Mutations in a nanobody directed at a Devosia enhydra T5orf172 domain protein

The target was a T5orf172 domain-containing protein from Devosia enhydra, and the sequence used may represent a single domain of it. The site was a mostly helical surface in the C-terminal half of that sequence, where basic side chains lie among aromatic and aliphatic ones.

Target sequence: MCRRNWHSTTTLGQTSDPSGYVYVITHPHFPGWVKVGQTNDPRRRLSSYNTGDPDRGYHLYVAAPTLGRRHAEWLAHKTLRRLGYAKKGEWFDAPPAKAESVVRRAAAQADEEFDPRS

Starting nanobody (VHH) sequence: EVQLVESGGGLVQPGGSLRLSCAASGRTSKITIMGWFRQAPGKGRELVASIDVDDGDTYYPDSVEGRFTISRDNAKRMVYLQMNSLRAEDTAVYYCAAIEGPSLNLGYDYWGQGTQVTVSS

In silico complex, binder last:
């Protein structure tokens, strides 16, 4: 084991940093559907999706910044289901504009729940 | 319309366990998400667990994952927080909260009065 100069204090905050983005992705092969996910780097995540797609058809519709990306994604998924949109994996049969509204509100809510000074 | 009442707080040694309870009463049929928050002195309120009351799906932040478990008993209109491996940093007032849905408003609509958890050797 290459045990560096760190122990339990090694960059856990950096590797488990909850800040990042909750996003909406579309693809022309799935009209009427959006994918809602989270990442710390939306451009790298989009590039990764398109690396596996010869047509490079994945499009990033919105990436909303947030202090709590995992929680924001969880809230967004639940909200889309509560609004009546069908879910298959991380895909929802929701209009992109509606999904954008949901992810922006989820990002804002996660920020308020994360802020220790609120 | 909805009232939330927490119980089960107290003093516990580090490494110990506590189970918090949240009793929901009133017009609970529209509640979709319940959560537990905590607030330490001089700090803001932070989420420590949430649960979708219909499908039982849960969320935990990294600080408590693996140590805290949220669960529900819909017949009793109860939500629980099992807290294991408690640390001094877990000392806080713990609040039960609920979201009324369906709505684009994601804010928690109802809050309990809180129960004190103190972890001290």
């Amino acid at each position: 084991m290459c045990r560096r100069n760190w122990h339990s204090t090694t960059t856990l905050g950096q590797t488990s940093d909850p800040s990042g983005y909750v996003y909406v992705i579309t693809h022309p092969h799935f009209p009427g559907w959006v994918k809602v996910g989270q990442t710390n780097d939306p451009r790298r995540r989009l590039s990764s999706y398109n690396t596996g797609d010869p047509d490079r058809g994945y499009h990033l519709y919105v990436a909303a910044p947030t202090l709590g990306r995992r929680h924001a994604e969880w809230l967004a998924h639940k909200t889309l289901r509560r609004l009546g949109y069908a879910k298959k994996g991380e895909w929802f049969d929701a209009p992109p504009a509606k999904a954008e509204s949901v992810v922006r509100r989820a990002a804002a809510q996660a920020d308020e729940e994360f802020d220790p000074r609120s | 319309e909805v009232q939330l009442v927490e119980s089960g707080g107290g003093l516990v040694q580090p490494g110990g366990s506590l189970r918090l309870s949240c009793a929901a009463s009133g017009r609970t049929s529209k509640i979709t998400i319940m959560g537990w928050f905590r607030q330490a002195p001089g700090k803001g309120r932070e989420l420590v667990a949430s649960i979708d009351v219909d499908d039982g799906d849960t969320y935990y932040p990294d600080s408590v994952e693996g140590r805290f478990t949220i669960s529900r008993d819909n017949a009793k209109r109860m939500v629980y927080l099992q807290m294991n491996s408690l640390r001094a940093e877990d000392t806080a007032v713990y609040y039960c909260a609920a979201i009324e849905g369906p709505s684009l408003n994601l804010g928690y609509d109802y809050w309990g009065q809180g129960t004190q958890v103190t972890v001290s050797s």

All structures and changes in binding described here were predicted by computation, and none was observed experimentally. Residues are numbered sequentially along each chain, without an antibody numbering scheme.

In the starting model, the binder's CDR2 lay against target His71 and Trp74 and presented a cluster of aspartates to target Lys78 and Arg82. CDR1 also reached target Trp74 and Arg82, while CDR3 extended to the helix carrying target Arg105 and Gln109. Each candidate was built from and compared with the reference, meaning the best design up to that point, which was initially the starting nanobody. All mutations were in the binder.

Candidate 1 carried leucine in place of Ile33 in CDR1, with glutamate in place of Asp54 and leucine in place of Asp57 in CDR2. Ile33 had rested on target Trp74, and Asp54 had formed a salt bridge with target Arg82. Asp57 had hydrogen-bonded to target Trp74 while lying against target Lys78 and pairing with its charge. The combination was computed to be unfavorable. No reliable binding pose emerged, so the loss of the charge at position 57 was only one possible cause.

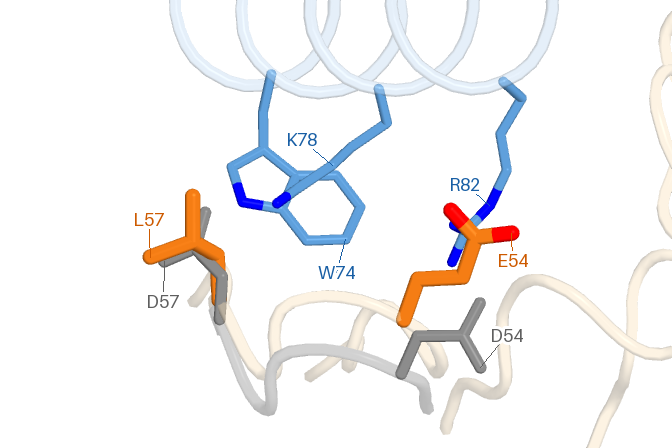
Leucine in place of Asp57 and glutamate in place of Asp54 are laid onto the earlier pose near target Trp74, Lys78 and Arg82, with old side chains gray, new ones orange and target residues blue. These views use one predicted model apiece and draw its polar contacts as dashes; a bond that most other predictions lack is treated as absent in the text.

Candidate 2 had proline in place of Asp54, serine in place of Asp57 and proline in place of Leu104. The aspartates had paired with target Arg82 and Lys78, respectively, and Leu104 in CDR3 had leaned on target Val102 and Arg105. Predicted affinity fell, and the binder could not be placed with confidence. Either the removal of acidic groups or the backbone restrictions of proline could have contributed.

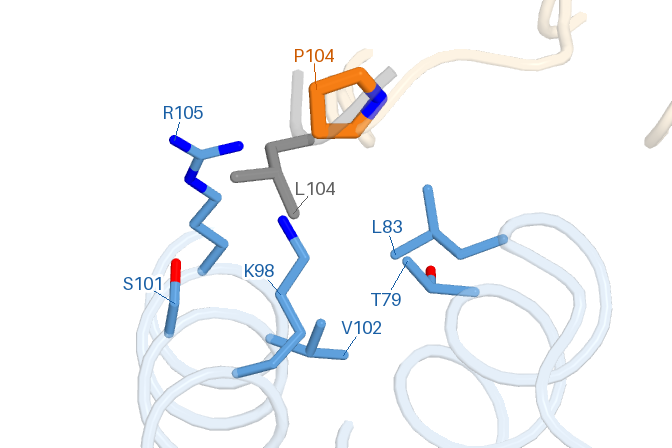
Proline in place of Leu104 is shown among target residues including Leu83, Val102 and Arg105.

In candidate 3, the only mutation was serine in place of Asp54, the partner of target Arg82. It came out behind in the prediction, with no dependable pose. Serine is polar but uncharged, which suggested that the negative charge facing the arginine was useful.

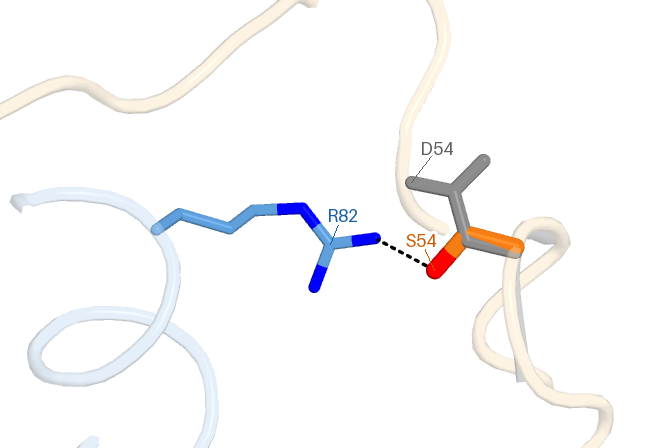
Serine in place of Asp54 is shown beside target Arg82.

Candidate 4 placed serine at another CDR2 position, in place of Asp57, which had engaged both Trp74 and Lys78 of the target. The mutation was predicted to be deleterious. The geometry of the complex was uncertain, but a short, neutral side chain would probably struggle to replace a carboxylate that both accepted a hydrogen bond and attracted a lysine.

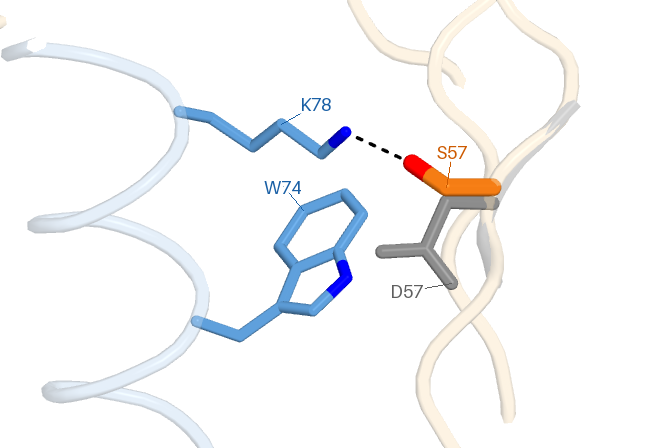
Serine in place of Asp57 is shown with target Trp74 and Lys78.

Candidate 5 combined methionine in place of Ile33, glutamine in place of Asp55 and glutamate in place of Pro102, one mutation in each CDR. Ile33 had contacted target Trp74, Asp55 had made a salt bridge to target Lys78, and Pro102 had lain against target Arg82. The modelled interaction got weaker, and no trustworthy pose was obtained. A lost charge pair and disturbed packing were both plausible explanations and could not be separated.

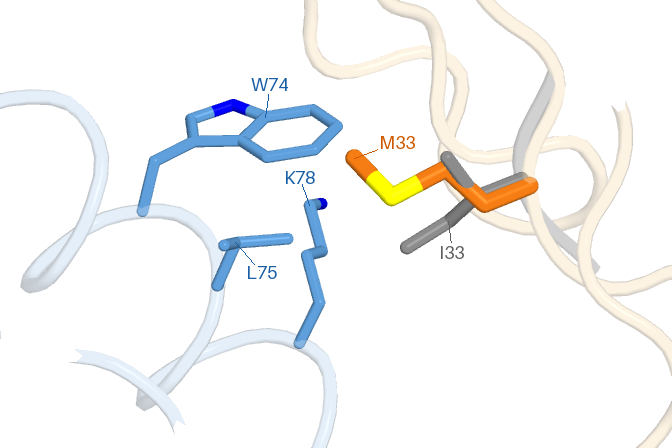
Methionine in place of Ile33 is laid onto the earlier pose beside target Trp74, Leu75 and Lys78.

Candidate 6 introduced arginine in place of Gly107, a CDR3 residue whose backbone had hydrogen-bonded to target Gln109. Predicted affinity rose, and this design became the reference. The arginine only grazed target Gln109 and Glu112, so its contacts did not explain the gain. Replacing a flexible glycine may have helped to set the shape of the loop.

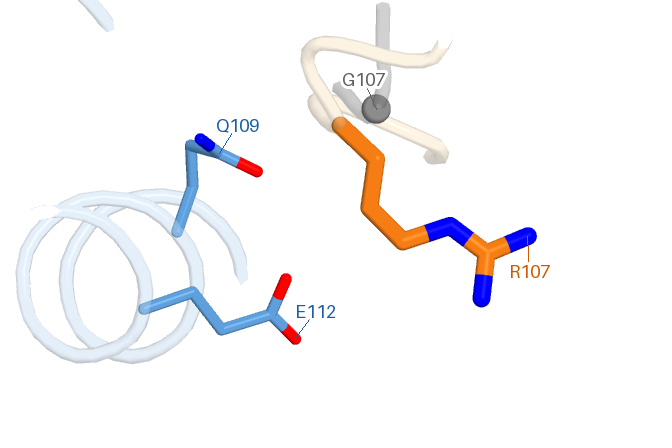
Arginine in place of Gly107 is shown near target Gln109 and Glu112.

Candidate 7 added lysine in place of Asp54, glutamate in place of Asp55 and histidine in place of Leu106. The aspartates had formed salt bridges with target Arg82 and Lys78, and Leu106 in CDR3 had nestled against target Thr79, Arg105 and Ala106. This set was computed to be strongly unfavorable and gave no reliable pose. A lysine facing an arginine would be expected to repel it, and histidine might fit poorly where leucine had packed, but neither effect was isolated.

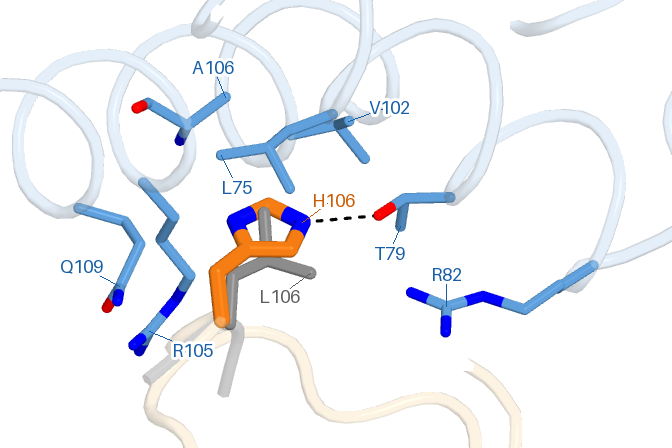
Histidine in place of Leu106 is shown among target residues including Thr79, Arg105 and Ala106.

Candidate 8 had threonine in place of Tyr59, whose ring in CDR2 had lain across target Arg70, His71 and Trp74. Predicted affinity fell sharply. The binder's position was unresolved, and the likely reason for the loss was that a small, branched side chain could not cover the same surface as a broad, flat ring.

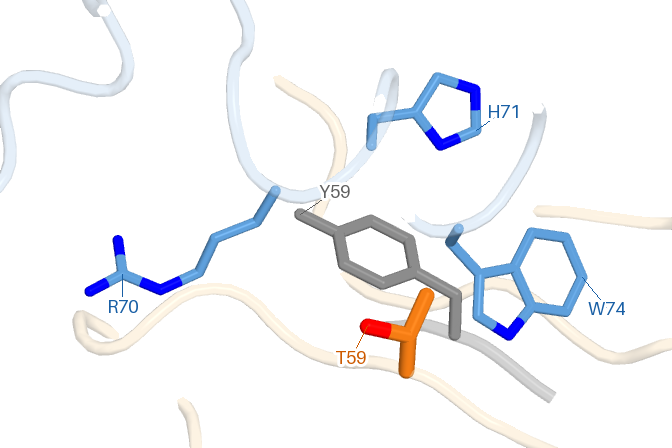
Threonine in place of Tyr59 is shown with target Arg70, His71 and Trp74.

Candidate 9 carried aspartate in place of Ile99, a CDR3 residue in only marginal contact with target Leu75. It came out far behind in the prediction, without a credible pose. So slight a contact did not account for so large an effect. The isoleucine may have supported the loop itself, or a charge may have been costly in its nonpolar surroundings.

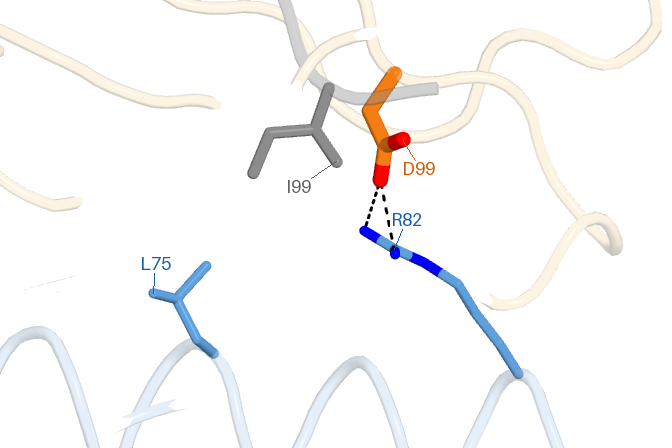
Aspartate in place of Ile99 is shown with target Leu75 and Arg82.

Candidate 10 had asparagine in place of Tyr108 in CDR3. The tyrosine had rested against target Gln109 and made a backbone hydrogen bond to it. The mutation was predicted to be about neutral and was not retained. Asn108 had no persistent contact with the target. Binder Leu104 also lost its backbone hydrogen bond to target Arg105, and binder Leu106 lost its packing against target Thr79 and Arg105. This stretch of CDR3 therefore seemed able to loosen at little cost.

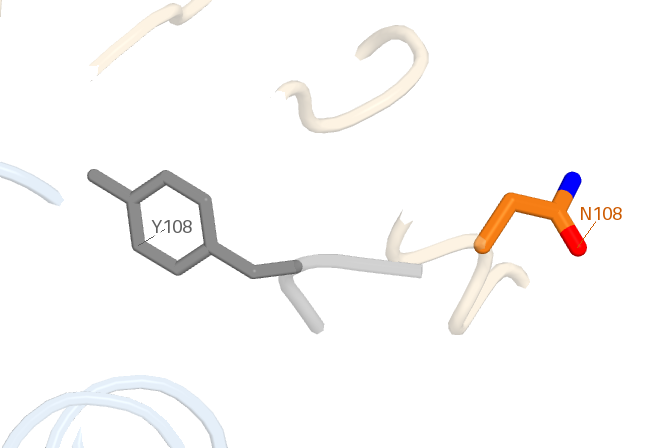
Asparagine in place of Tyr108 is shown with the old binder laid onto the new pose and no target residue near enough to draw.

Candidate 11 brought together histidine in place of Tyr59, serine in place of Asn105 and arginine in place of Tyr108. Tyr59 had covered target Arg70, His71 and Trp74, while in CDR3 Asn105 had brushed target Arg105 and Tyr108 had contacted target Gln109. The modelled interaction got much weaker, and the pose was indeterminate. The smaller, more polar ring at position 59 was a reasonable suspect given candidate 8, although the other mutations could have contributed.

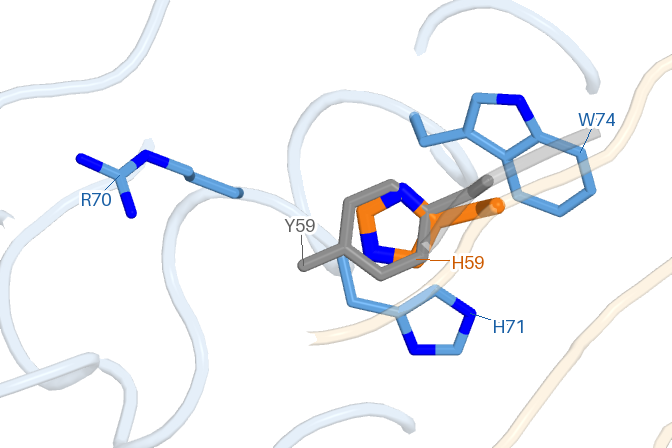
Histidine in place of Tyr59 is shown against target Arg70, His71 and Trp74.

Candidate 12 contained phenylalanine in place of Ile33, leucine in place of Tyr59 and glycine in place of Ile99. Ile33 and Tyr59 had both pressed against the patch around target Trp74, and Ile99 had just reached target Leu75. Together the mutations were predicted to be highly deleterious, and no convincing pose was found. Positions 59 and 99 had each been sensitive alone, so either could have been responsible, as could the added bulk at position 33.

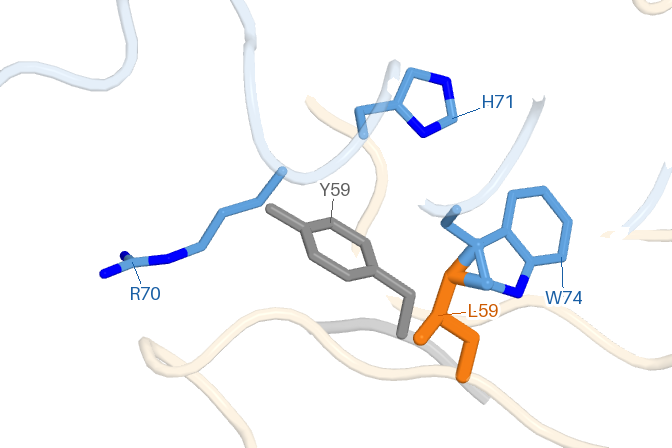
Leucine in place of Tyr59 is shown beside target Arg70, His71 and Trp74.

In candidate 13, serine stood in place of Arg107, which had made glancing contact with target Gln109 and Glu112. Predicted affinity was essentially unchanged, and the reference kept its arginine. The serine lightly touched target Gln109, and binder Leu104 gained packing against target Leu83. The earlier benefit at position 107 thus appeared not to require a positive charge.

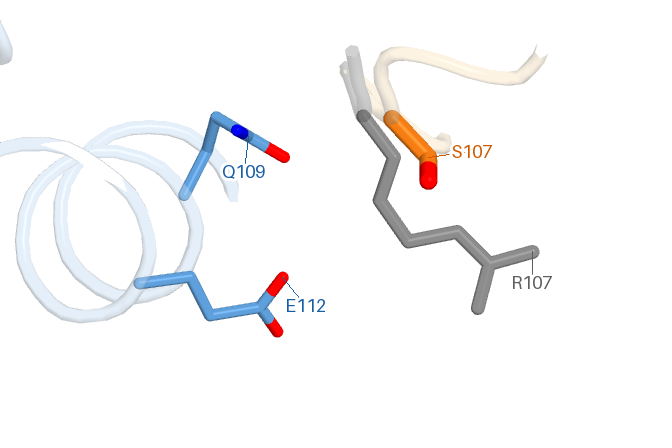
Serine in place of Arg107 is shown near target Gln109 and Glu112.

Candidate 14 had glutamine in place of Tyr59, again changing the residue that lay on target Arg70, His71 and Trp74. This was computed to be very unfavorable, with no well-defined pose. A longer polar side chain thus fared much as threonine had, supporting the inference that this patch favored a large aromatic face.

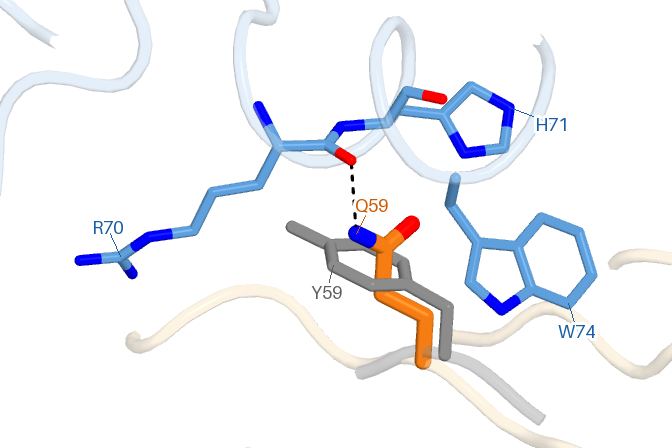
Glutamine in place of Tyr59 is shown with target Arg70, His71 and Trp74.

Candidate 15 introduced tryptophan in place of Thr32 in CDR1. The threonine had contacted target Arg82 through packing and a backbone hydrogen bond. The candidate came out far ahead in the prediction and became the reference, now carrying Trp32 and Arg107. The indole spread across target Lys78, Thr79 and Arg82, while the salt bridge from binder Asp52 to target Arg82 and the contact of binder Leu106 with target Thr79 were lost. Lysine and arginine offer long aliphatic stems and cationic ends that suit an aromatic ring, and this broader packing probably outweighed the losses.

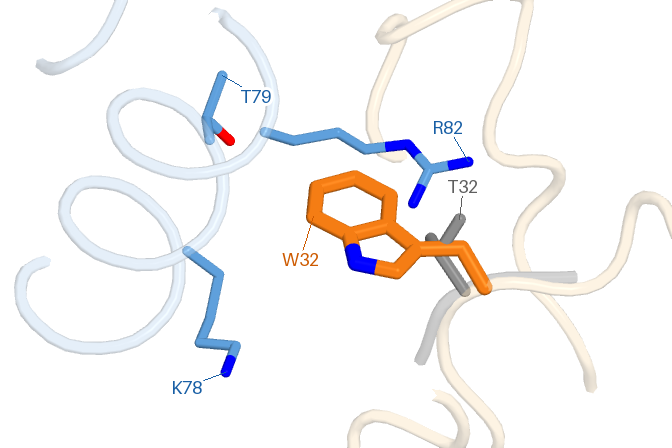
Tryptophan in place of Thr32 is shown with target Lys78, Thr79 and Arg82.

Candidate 16 combined methionine in place of Ile51 in CDR2 with tryptophan in place of Arg107 and lysine in place of Tyr108. In the reference these residues had only skimmed the target, Ile51 at Trp74, Arg107 at Gln109, and Tyr108 at Gln109 and Glu113. Predicted affinity fell steeply. Trp107 packed against target Thr79, Arg105, Ala106 and Gln109, whereas Met51 remained peripheral and Lys108 had no stable contact. Binder Ser50, Asp57 and Ile99 gained packing, but binder Thr58 lost its backbone hydrogen bond to target Trp74, and framework residues Asp62 and Glu65 lost their salt bridges to target Arg70. The binder may have shifted, gaining contacts on one side at the expense of more valuable ones on the other.

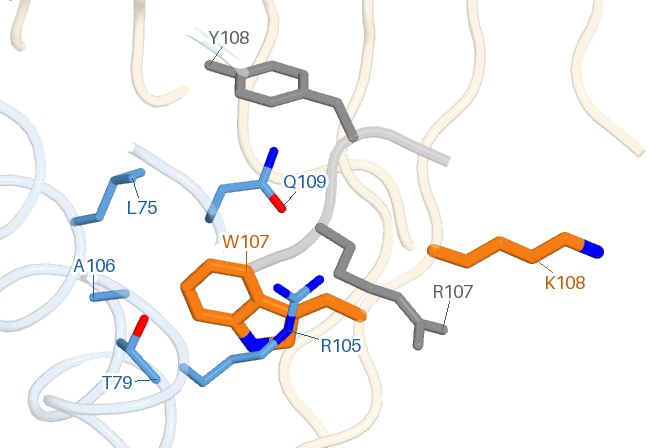
Tryptophan in place of Arg107 and lysine in place of Tyr108 are shown near target Thr79, Arg105, Ala106 and Gln109, with the old binder laid onto the new pose.

Candidate 17 had tyrosine in place of Trp32, phenylalanine in place of Tyr59 and glutamine in place of Gly101. Trp32 had covered target Lys78, Thr79 and Arg82, Tyr59 had covered target Arg70, His71 and Trp74, and Gly101 in CDR3 had scarcely reached target Arg82. The set was predicted to be beneficial, and all three mutations entered the reference. Tyr32 packed against target Thr79 and Arg82 and hydrogen-bonded to the threonine. Phe59 kept the former ring's partners, suggesting that the hydroxyl was dispensable, and Gln101 remained marginal. Elsewhere, binder Ser29 gained a backbone hydrogen bond to target Arg82, and binder Asp57 and Pro61 gained packing against target Lys78 and Phe114, respectively. Binder Glu65 lost its salt bridge to target Arg70. No single mutation could be credited with the improvement.

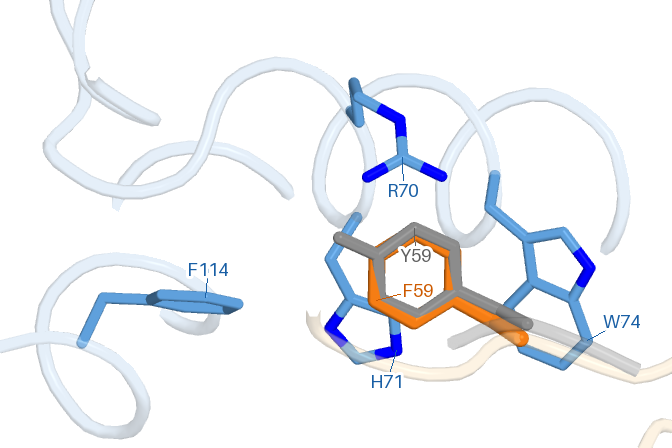
Phenylalanine in place of Tyr59 is shown with target Arg70, His71, Trp74 and Phe114.

Candidate 18 carried serine in place of Leu104, which in the reference engaged target Arg105 through a backbone hydrogen bond. It came out about level in the prediction and was not adopted. Serine preserved that bond, consistent with a contact that depended little on the side chain.

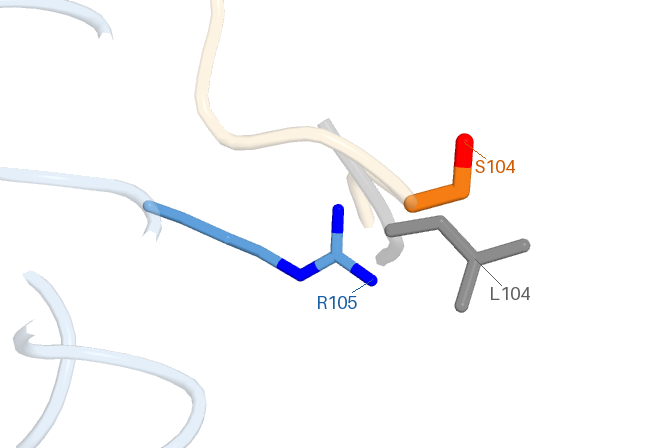
Serine in place of Leu104 is shown beside target Arg105.

Candidate 19 had tryptophan in place of Tyr32, glycine in place of Gln101 and valine in place of Leu104. Tyr32 had engaged target Thr79 and Arg82, Gln101 had grazed target Arg82, and the backbone of Leu104 had bonded to target Arg105. The combination was predicted to be roughly neutral, leaving the reference unchanged. Trp32 again spanned target Lys78, Thr79 and Arg82, Gly101 stayed marginal, and Val104 took over packing against target Thr79 and Leu83 from binder Pro102. Binder Tyr60 and Glu65 gained polar contacts with target Arg70, as did binder Asn105 with target Arg105, while binder Ser29 lost its bond to target Arg82. Either aromatic residue seemed acceptable at position 32. The result also hinted that Phe59 had contributed to the gain in candidate 17, although the valine prevented a clean comparison.

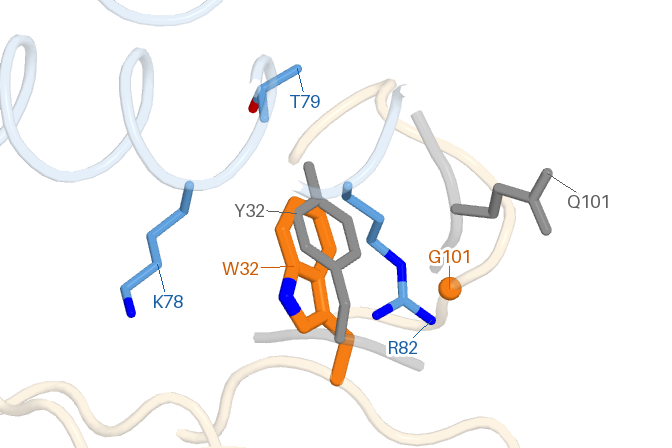
Tryptophan in place of Tyr32 and glycine in place of Gln101 are shown with target Lys78, Thr79 and Arg82.

The best design overall was candidate 17, which came out far ahead of the starting nanobody in the prediction and had a confidently modelled interface. It carried tyrosine in place of Thr32, phenylalanine in place of Tyr59, glutamine in place of Gly101 and arginine in place of Gly107.

Final sequence: EVQLVESGGGLVQPGGSLRLSCAASGRTSKIYIMGWFRQAPGKGRELVASIDVDDGDTFYPDSVEGRFTISRDNAKRMVYLQMNSLRAEDTAVYYCAAIEQPSLNLRYDYWGQGTQVTVSS

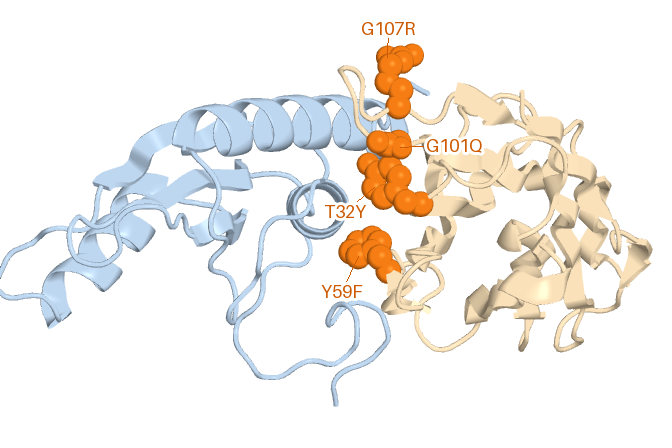
The whole final complex is shown with the target pale blue, the binder pale orange and the side chains that differ from the start as orange spheres.

Taken together, the predictions favored a binder with two aromatic anchors and an acidic CDR2. Binder position 32 was best served by tryptophan or tyrosine against target Thr79 and Arg82, and position 59 by phenylalanine or tyrosine against target Arg70, His71 and Trp74. Aspartate was favored at binder position 54, facing target Arg82, and at position 57, facing target Trp74 and Lys78. Binder Asp52 and Asp55 also paired with target Lys78, and Ile33, Pro102 and Leu106 supplied nonpolar packing, although none of these was mutated alone. In CDR3, the predictions favored keeping Ile99 and having arginine or serine instead of glycine at position 107, while serine at 104 and asparagine at 108 were tolerated. They argued against neutralizing Asp54 or Asp57, replacing the six-membered ring at position 59, putting an acidic residue at position 99, and accepting extra CDR3 packing when it came with lost contacts at target Arg70 and Trp74.